Substitutions in a minibinder against a Hymenobacter protein

The target is a bacterial alpha-2-macroglobulin MG10 domain-containing protein from Hymenobacter.

Target sequence, possibly a single domain: MQLQRQLFRERRTAAGPVLEPLTPAKPLRVGEVLVVRLTLRTDRTLEYVHLKDQRAAGLELISQVSGYRYQGGLGYYESPRDAATNFFMGELPKGTHVFEYRLRAAQSGDFSGGLSQIQCLYASEFTSHSAGQRLQIGSN

Starting minibinder: SMKEKIIEKLEKILDLLEKKMEELGFPKKFIKLVKRFKKKFVERKNIKALILFIEIMYELVMNKIEEKEEEEEEEEEEEEQ

Co-folded model of the target and the binder:
Amino acid sequence: MQLQRQLFRERRTAAGPVLEPLTPAKPLRVGEVLVVRLTLRTDRTLEYVHLKDQRAAGLELISQVSGYRYQGGLGYYESPRDAATNFFMGELPKGTHVFEYRLRAAQSGDFSGGLSQIQCLYASEFTSHSAGQRLQIGSN
Amino acid sequence: SMKEKIIEKLEKILDLLEKKMEELGFPKKFIKLVKRFKKKFVERKNIKALILFIEIMYELVMNKIEEKEEEEEEEEEEEEQ
């Protein structure tokens, strides 16, 4: 089971929204929207799967409503909180699954990016996580 | 045995969390899922999975309480206007 986290700036253009990767030369700025993309790959159907995505302290949720969701044919319970968003799945089918959610840059600074961790509650060897990564947020 | 007594206590904690989830209006599909997971971990006598599951369920419950408090604050502001 593999977990990848990618961070993008969302920019509105005349042709619709565009996602730009963040670079040190083009840091996120206060007021901008950040899209978190979590990509899960599994070579077998898993059960009892929990994903927790921790976020940098300078980011805030745009919406804090928890509930049961369906995205890309996958059902899960999403529970956003100030420091992390939890996803809980009864089943994770074999294949590739993409979760995206949005945050807003609320404070300028240099922050630790937090850990993203996925685990199968029955089998701890099916644990994966991203390393914490610094996130810079510039003033606007 | 000690293991069985621990499992019984953990199951009771999950039972309380389930009742609270029902009171807070969690989706029925999710509550059914929680009951299924609890039954499975108890049957397998998996104390580590039960503890982890309790931690996760507790976090979800606390988050839902905070969410409802924010909704009440927003409704009060709209009514005052």

All structures and binding effects described here are computed predictions, and none has been measured.

The first candidate carries p.Leu60Met in the binder's third helix, where leucine rests against target Tyr77. It is a poorer predicted binder than the starting design, which remains the baseline. Methionine lies against target Phe88 instead, and binder Glu59 loses its hydrogen bond to target Asn86. The flexible side chain may hold this helix less well than branched leucine does.

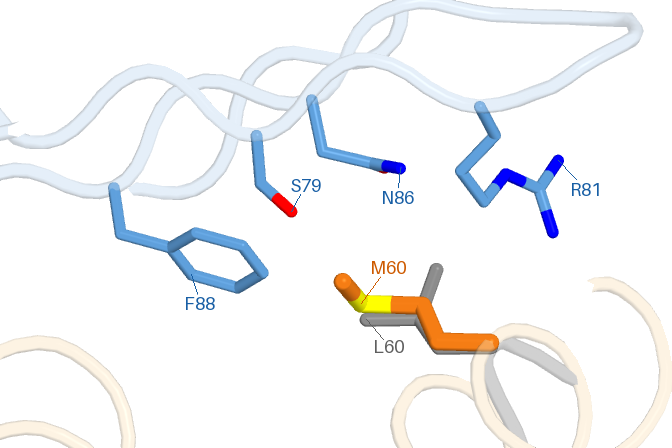
The site of p.Leu60Met, with the old side chain gray, the new one orange, and target Ser79, Arg81, Asn86 and Phe88 blue. Each close-up shows one of several predicted models, with close polar atoms joined by dashes; the discussion ignores those that don't recur across predictions.

Next come p.Phe26Met, p.Ile56Gln and p.Glu59Leu together. The binder's loop residue Phe26 touches target Tyr77. In helix 3, Ile56 meets target His50, Phe88 and Leu121, while Glu59 forms a salt bridge with target Lys52 and a hydrogen bond with Asn86. The calculation strongly disfavors this candidate and finds no reliable pose. Putting a polar group in a hydrophobic contact and removing a charge pair could both hurt, but their effects are not separated here.

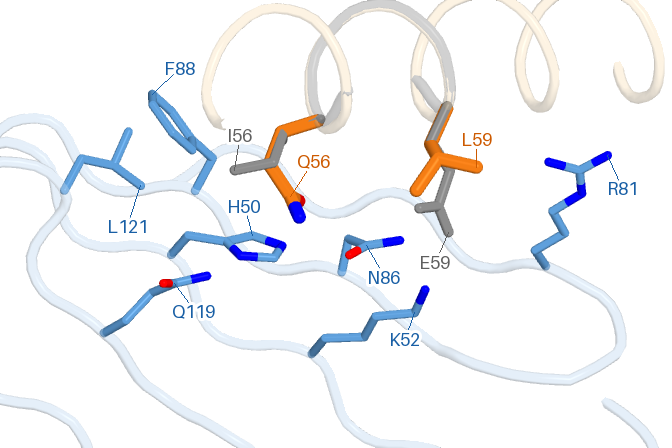
The p.Ile56Gln and p.Glu59Leu sites near target His50, Lys52, Phe88 and Leu121.

The substitution p.Asn46Ile changes a binder loop residue that only grazes target Tyr122. By the model, this candidate is far less likely to bind, and its placement is uncertain. So faint a contact does not explain the result, though asparagine may support a loop shape that beta-branched isoleucine resists.

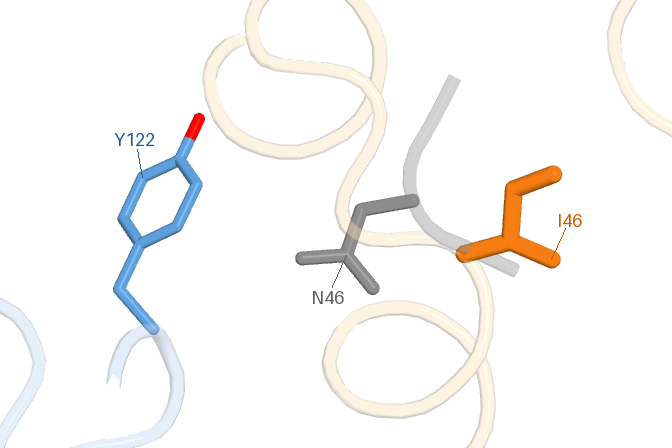
The p.Asn46Ile site beside target Tyr122.

Another candidate combines p.Phe37Ile, p.Phe53Ser and p.Glu67Phe. Binder Phe37, in helix 2, covers target Tyr48, Phe88 and Gly90. In helix 3, Phe53 also touches target Phe88, and Glu67 lies along target Gln64 to Ser66, hydrogen bonding to the serine. The result is a much poorer predicted binder with no dependable docking. Removing two rings from around target Phe88 is a plausible cause, although the lost hydrogen bonds may also count.

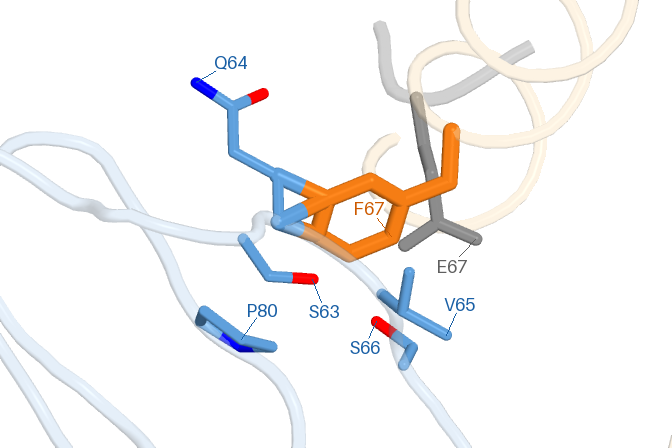
The p.Glu67Phe site beside target Gln64, Val65 and Ser66.

On its own, p.Phe37Tyr adds a hydroxyl to the ring that covers target Tyr48, Phe88 and Gly90. The calculation disfavors it. Tyrosine keeps only the Tyr48 contact, which suggests that a polar tip fits badly in this spot and displaces the ring.

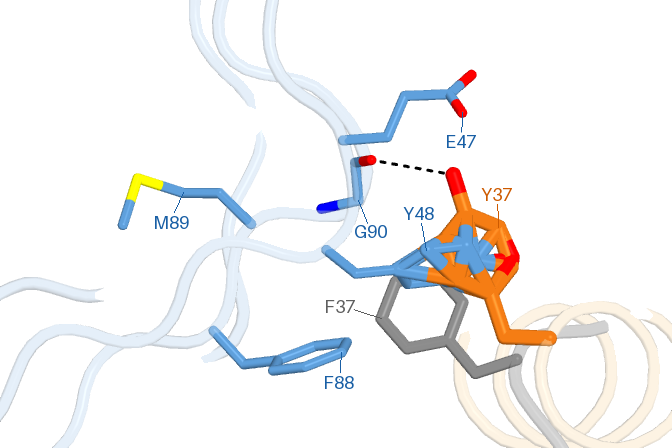
The p.Phe37Tyr site among target Tyr48, Phe88, Met89 and Gly90.

With p.Glu67Arg, the helix 3 residue that hydrogen bonds to target Ser66 reverses its charge. Predicted binding is about the same, and the starting design stays as the baseline. Arginine reaches target Arg81 and forms a salt bridge with Asp82, while binder Glu59 and Asn63 lose hydrogen bonds. The gains and losses appear to cancel.

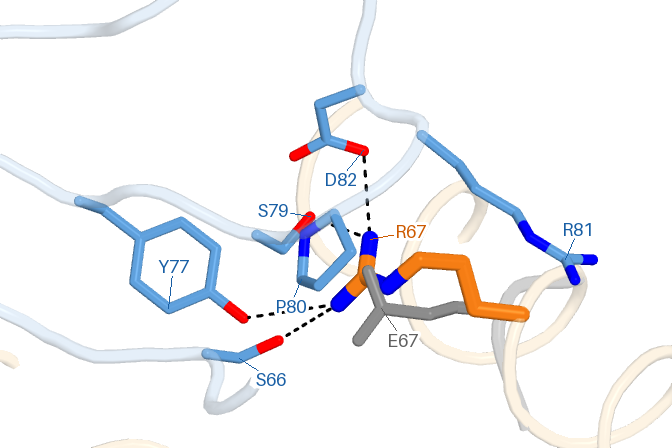
The p.Glu67Arg site with target Ser66, Arg81 and Asp82.

The substitution p.Asn63Glu replaces a helix 3 residue that hydrogen bonds to target Ser79 and leans on Arg81. This candidate is a better predicted binder and becomes the baseline. Glutamate forms a salt bridge with target Arg81, and pairing with that positive charge probably contributes. Other contacts shift too: binder Leu60 now touches target Arg81 and binder Leu33 gains target Tyr68, while binder Phe26 and Pro27 leave target Tyr77.

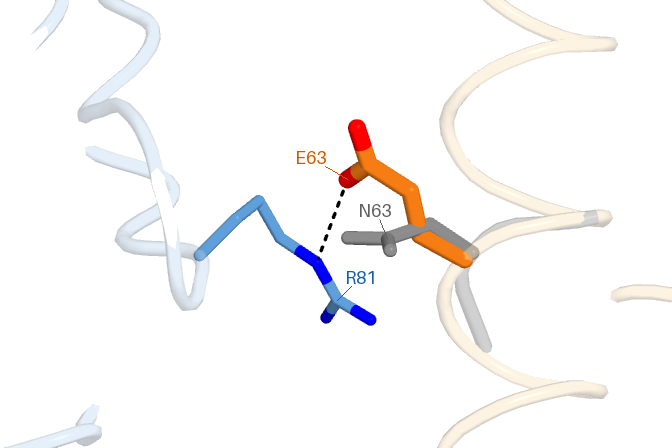
The p.Asn63Glu site beside target Arg81.

Onto this baseline go p.Leu33Tyr, p.Ile56Gly and p.Lys64Glu. Binder Leu33, in helix 2, sits among target Tyr68, Tyr77 and Phe88. Ile56 contacts target His50, Phe88 and Leu121, and binder Lys64 lies near the like charge of target Arg81. The model rates the candidate far less likely to bind and cannot settle on a pose. Glycine removes a hydrophobic side chain and tends to weaken helices, while tyrosine may crowd its site. Either could outweigh any relief of repulsion.

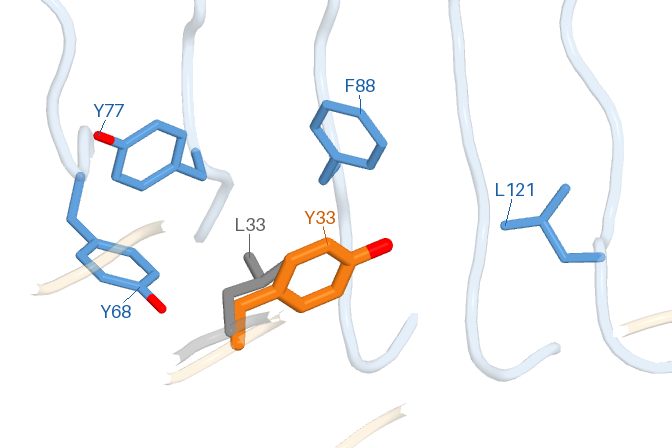
The p.Leu33Tyr site among target Tyr68, Tyr77 and Phe88.

The set p.Glu59Gln, p.Glu63Arg and p.Lys64Arg falls within helix 3. The two glutamates form salt bridges with target Lys52 and Arg81, respectively, and the lysine is close to Arg81. This combination is strongly disfavored by the calculation, with no trustworthy complex. Losing both acids while adding positive charge opposite basic residues is a likely reason, though no single substitution can be blamed.

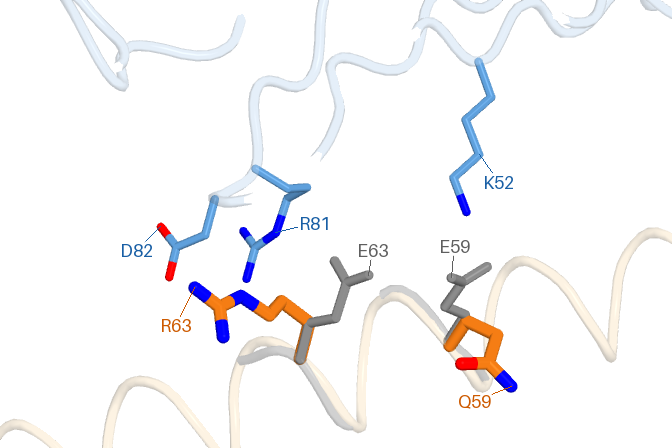
The p.Glu63Arg and p.Glu59Gln sites near target Lys52, Arg81 and Asp82.

In helix 1, p.Met2Leu alters a residue with no lasting target contact. The candidate is a much poorer predicted binder. Leucine makes no stable contact either, while binder Arg44 parts from target Tyr122 and binder Leu60 from target Arg81. The contacts do not explain how this distant change has so large an effect.

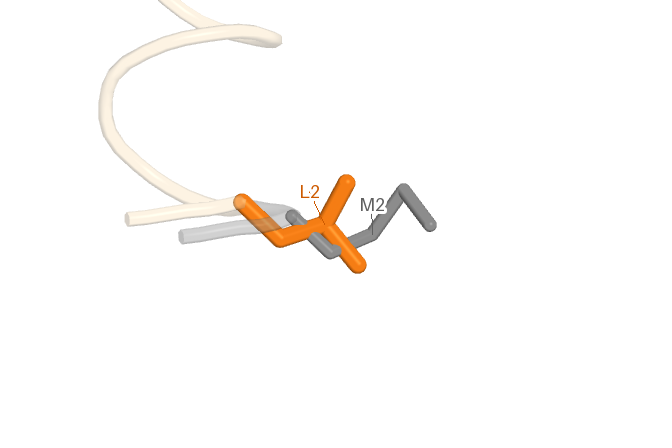
The p.Met2Leu site, with no target residue near enough to draw.

The following candidate joins p.Phe37Leu, p.Leu52Asn and p.Glu63Tyr. In the baseline, binder Phe37 touches target Tyr48, Gly90 and Leu121, binder Leu52 in helix 3 also meets Leu121, and Glu63 pairs with target Arg81. Binding is far less likely by the model, which leaves the pose unresolved. Reduced hydrophobic cover over target Leu121 and the missing salt bridge may share responsibility.

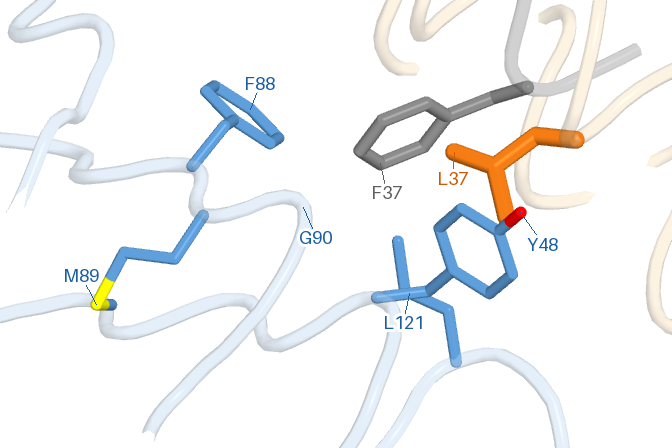
The p.Phe37Leu site near target Tyr48, Phe88, Gly90 and Leu121.

With p.Phe37Met, the ring against target Tyr48, Gly90 and Leu121 is the only thing changed. The calculation heavily disfavors the candidate and gives it no convincing position on the target. Methionine is also hydrophobic, so the site seems to need more than that, perhaps a broad, rigid ring.

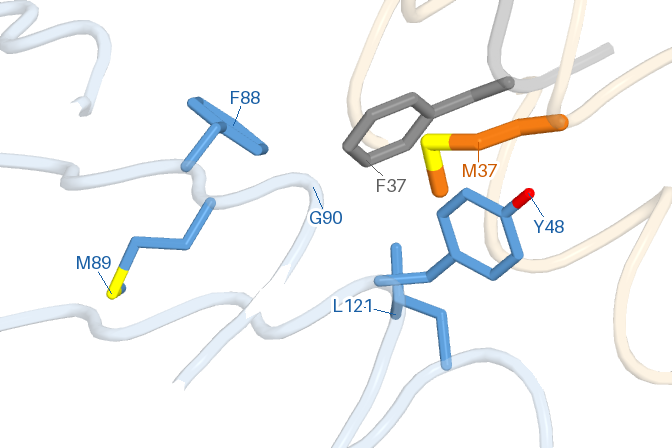
The p.Phe37Met site near target Tyr48, Phe88, Gly90 and Leu121.

The substitution p.Leu60Arg replaces the helix 3 leucine that now rests on target Arg81. A poorer predicted binder results, so the baseline still carries only p.Asn63Glu. The new arginine keeps that contact and hydrogen bonds to target Ser79, but it brings two positive charges together. Repulsion may cost more than the hydrogen bond returns.

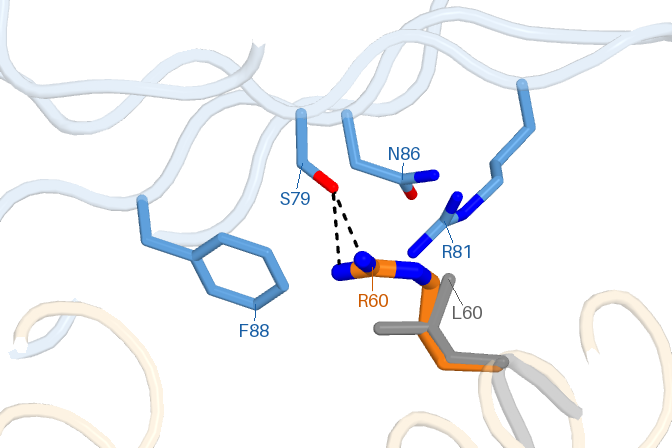
The p.Leu60Arg site beside target Ser79 and Arg81.

Next, p.Leu33Phe accompanies p.Glu63Lys and p.Glu67Met. Binder Leu33 contacts target Tyr68, Tyr77 and Phe88. Both glutamates form salt bridges with target Arg81, although Glu67 is also near the negative charge of target Asp82. This candidate is far less likely to bind, by the model, and no credible pose emerges. Crowding at position 33 or the loss of both bridges could be responsible.

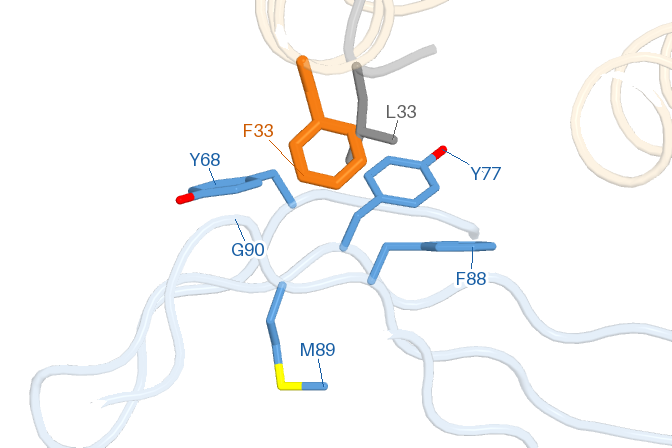
The p.Leu33Phe site among target Tyr68, Tyr77 and Phe88.

The substitutions p.Gly25Lys, p.Phe37Trp and p.Lys40Gly arrive together. Binder Gly25 sits in a loop without persistent target contact. In helix 2, Phe37 meets target Tyr48, Gly90 and Leu121, and Lys40 lies against Tyr48. The calculation strongly favors this candidate, and all three substitutions enter the baseline.

Tryptophan spans target Tyr48, Phe88, Met89, Gly90 and Leu121. Binder Lys25 has no regular partner, and Gly40 only brushes target Tyr48 and Tyr122. New salt bridges link binder Arg44 to target Glu47 and binder Glu63 to target Lys52. The larger ring plausibly fills the site better, perhaps with room freed by glycine, but its contribution is not isolated.

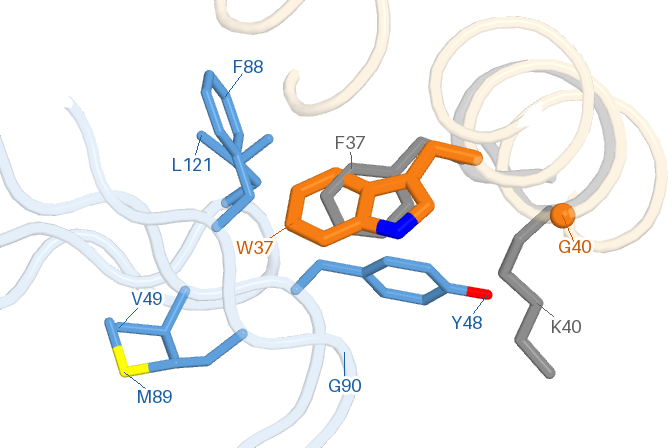
The p.Phe37Trp and p.Lys40Gly sites near target Tyr48, Phe88, Met89, Gly90 and Leu121.

Now p.Ile56Gln is tried alone, replacing the helix 3 side chain against target His50, Phe88 and Leu121. The candidate is a far poorer predicted binder, and the model cannot place it with confidence. This substitution is therefore enough by itself to upset the predicted complex, probably because a polar amide is ill suited to a largely nonpolar patch.

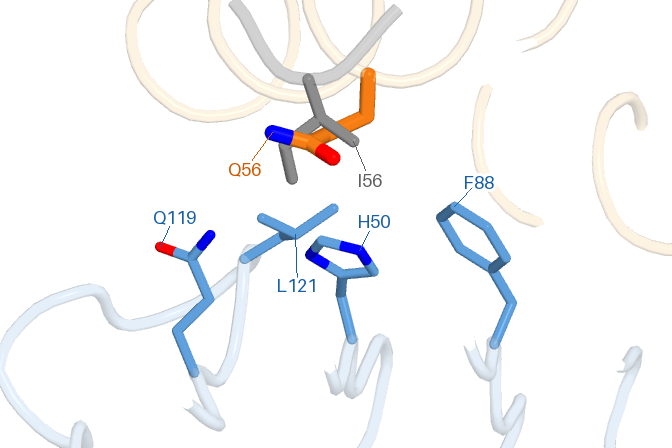
The p.Ile56Gln site among target His50, Phe88, Gln119 and Leu121.

Another helix 3 set comprises p.Glu63Lys, p.Lys64Ser and p.Glu67Gly. Binder Glu63 pairs with target Lys52, and binder Lys64 lies against target Arg81. Glu67 bridges to Arg81 and hydrogen bonds to the backbone of target Asp82, close to that residue's like charge. By the model, the candidate is more likely to bind, and it becomes the baseline.

Binder Ser64 hydrogen bonds to target Arg81, Lys63 scarcely reaches it, and Gly67 has no consistent contact. Binder Leu60 packs against Arg81 again, and binder Glu70 is no longer near target Asp82. A new hydrogen bond and less repulsion may outweigh the lost salt bridges, though the credit cannot be divided. Evidently the model does not require an acid at position 63 in this setting.

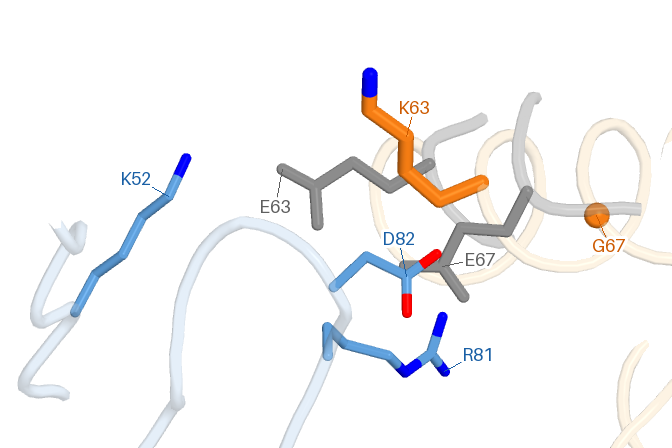
The p.Glu67Gly and p.Glu63Lys sites near target Lys52, Arg81 and Asp82.

This baseline is the best design overall, a far better predicted binder than the start, with a confidently modelled interface. Relative to the start, it carries p.Gly25Lys, p.Phe37Trp, p.Lys40Gly, p.Asn63Lys, p.Lys64Ser and p.Glu67Gly.

Final minibinder: SMKEKIIEKLEKILDLLEKKMEELKFPKKFIKLVKRWKKGFVERKNIKALILFIEIMYELVMKSIEGKEEEEEEEEEEEEQ

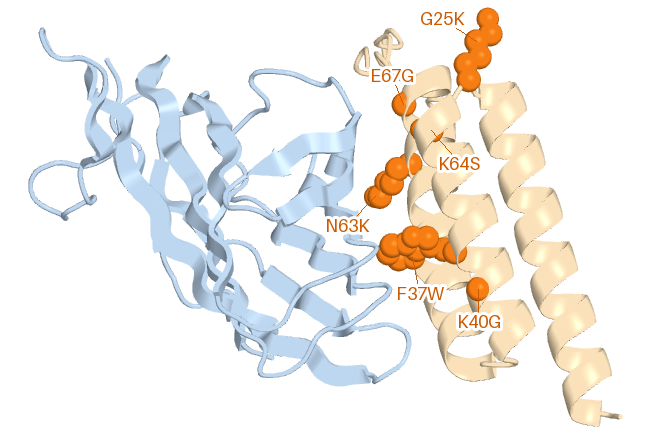
The whole final complex, with the target pale blue, the binder pale orange and the side chains that differ from the start as orange spheres.

For this target, the predictions favor hydrophobic cover from helices 2 and 3 over target Tyr48, Phe88, Leu121 and Tyr122. Binder position 37 does best with a large aromatic ring: tryptophan appears in the best design, while tyrosine and methionine each fall short of phenylalanine. Position 56 favors hydrophobic isoleucine over polar glutamine. Binder Phe30, Leu33, Phe41, Leu52, Phe53 and Met57 extend this surface, with the first two reaching target Tyr77, though none is tested alone.

At the polar edges, the best model pairs binder Glu59 with target Lys52 and binder Arg44 with target Glu47. Target Arg81 is met by leucine at 60, which is preferred to methionine or arginine, and by a small hydrogen-bonding serine at 64. The charges at 63 and 67 are negotiable and appear to depend on their neighbors. The predictions argue against shrinking the central hydrophobic side chains or making them polar. They also favor keeping binder Asn46 and Met2, where single substitutions cost far more than the sparse contacts would suggest.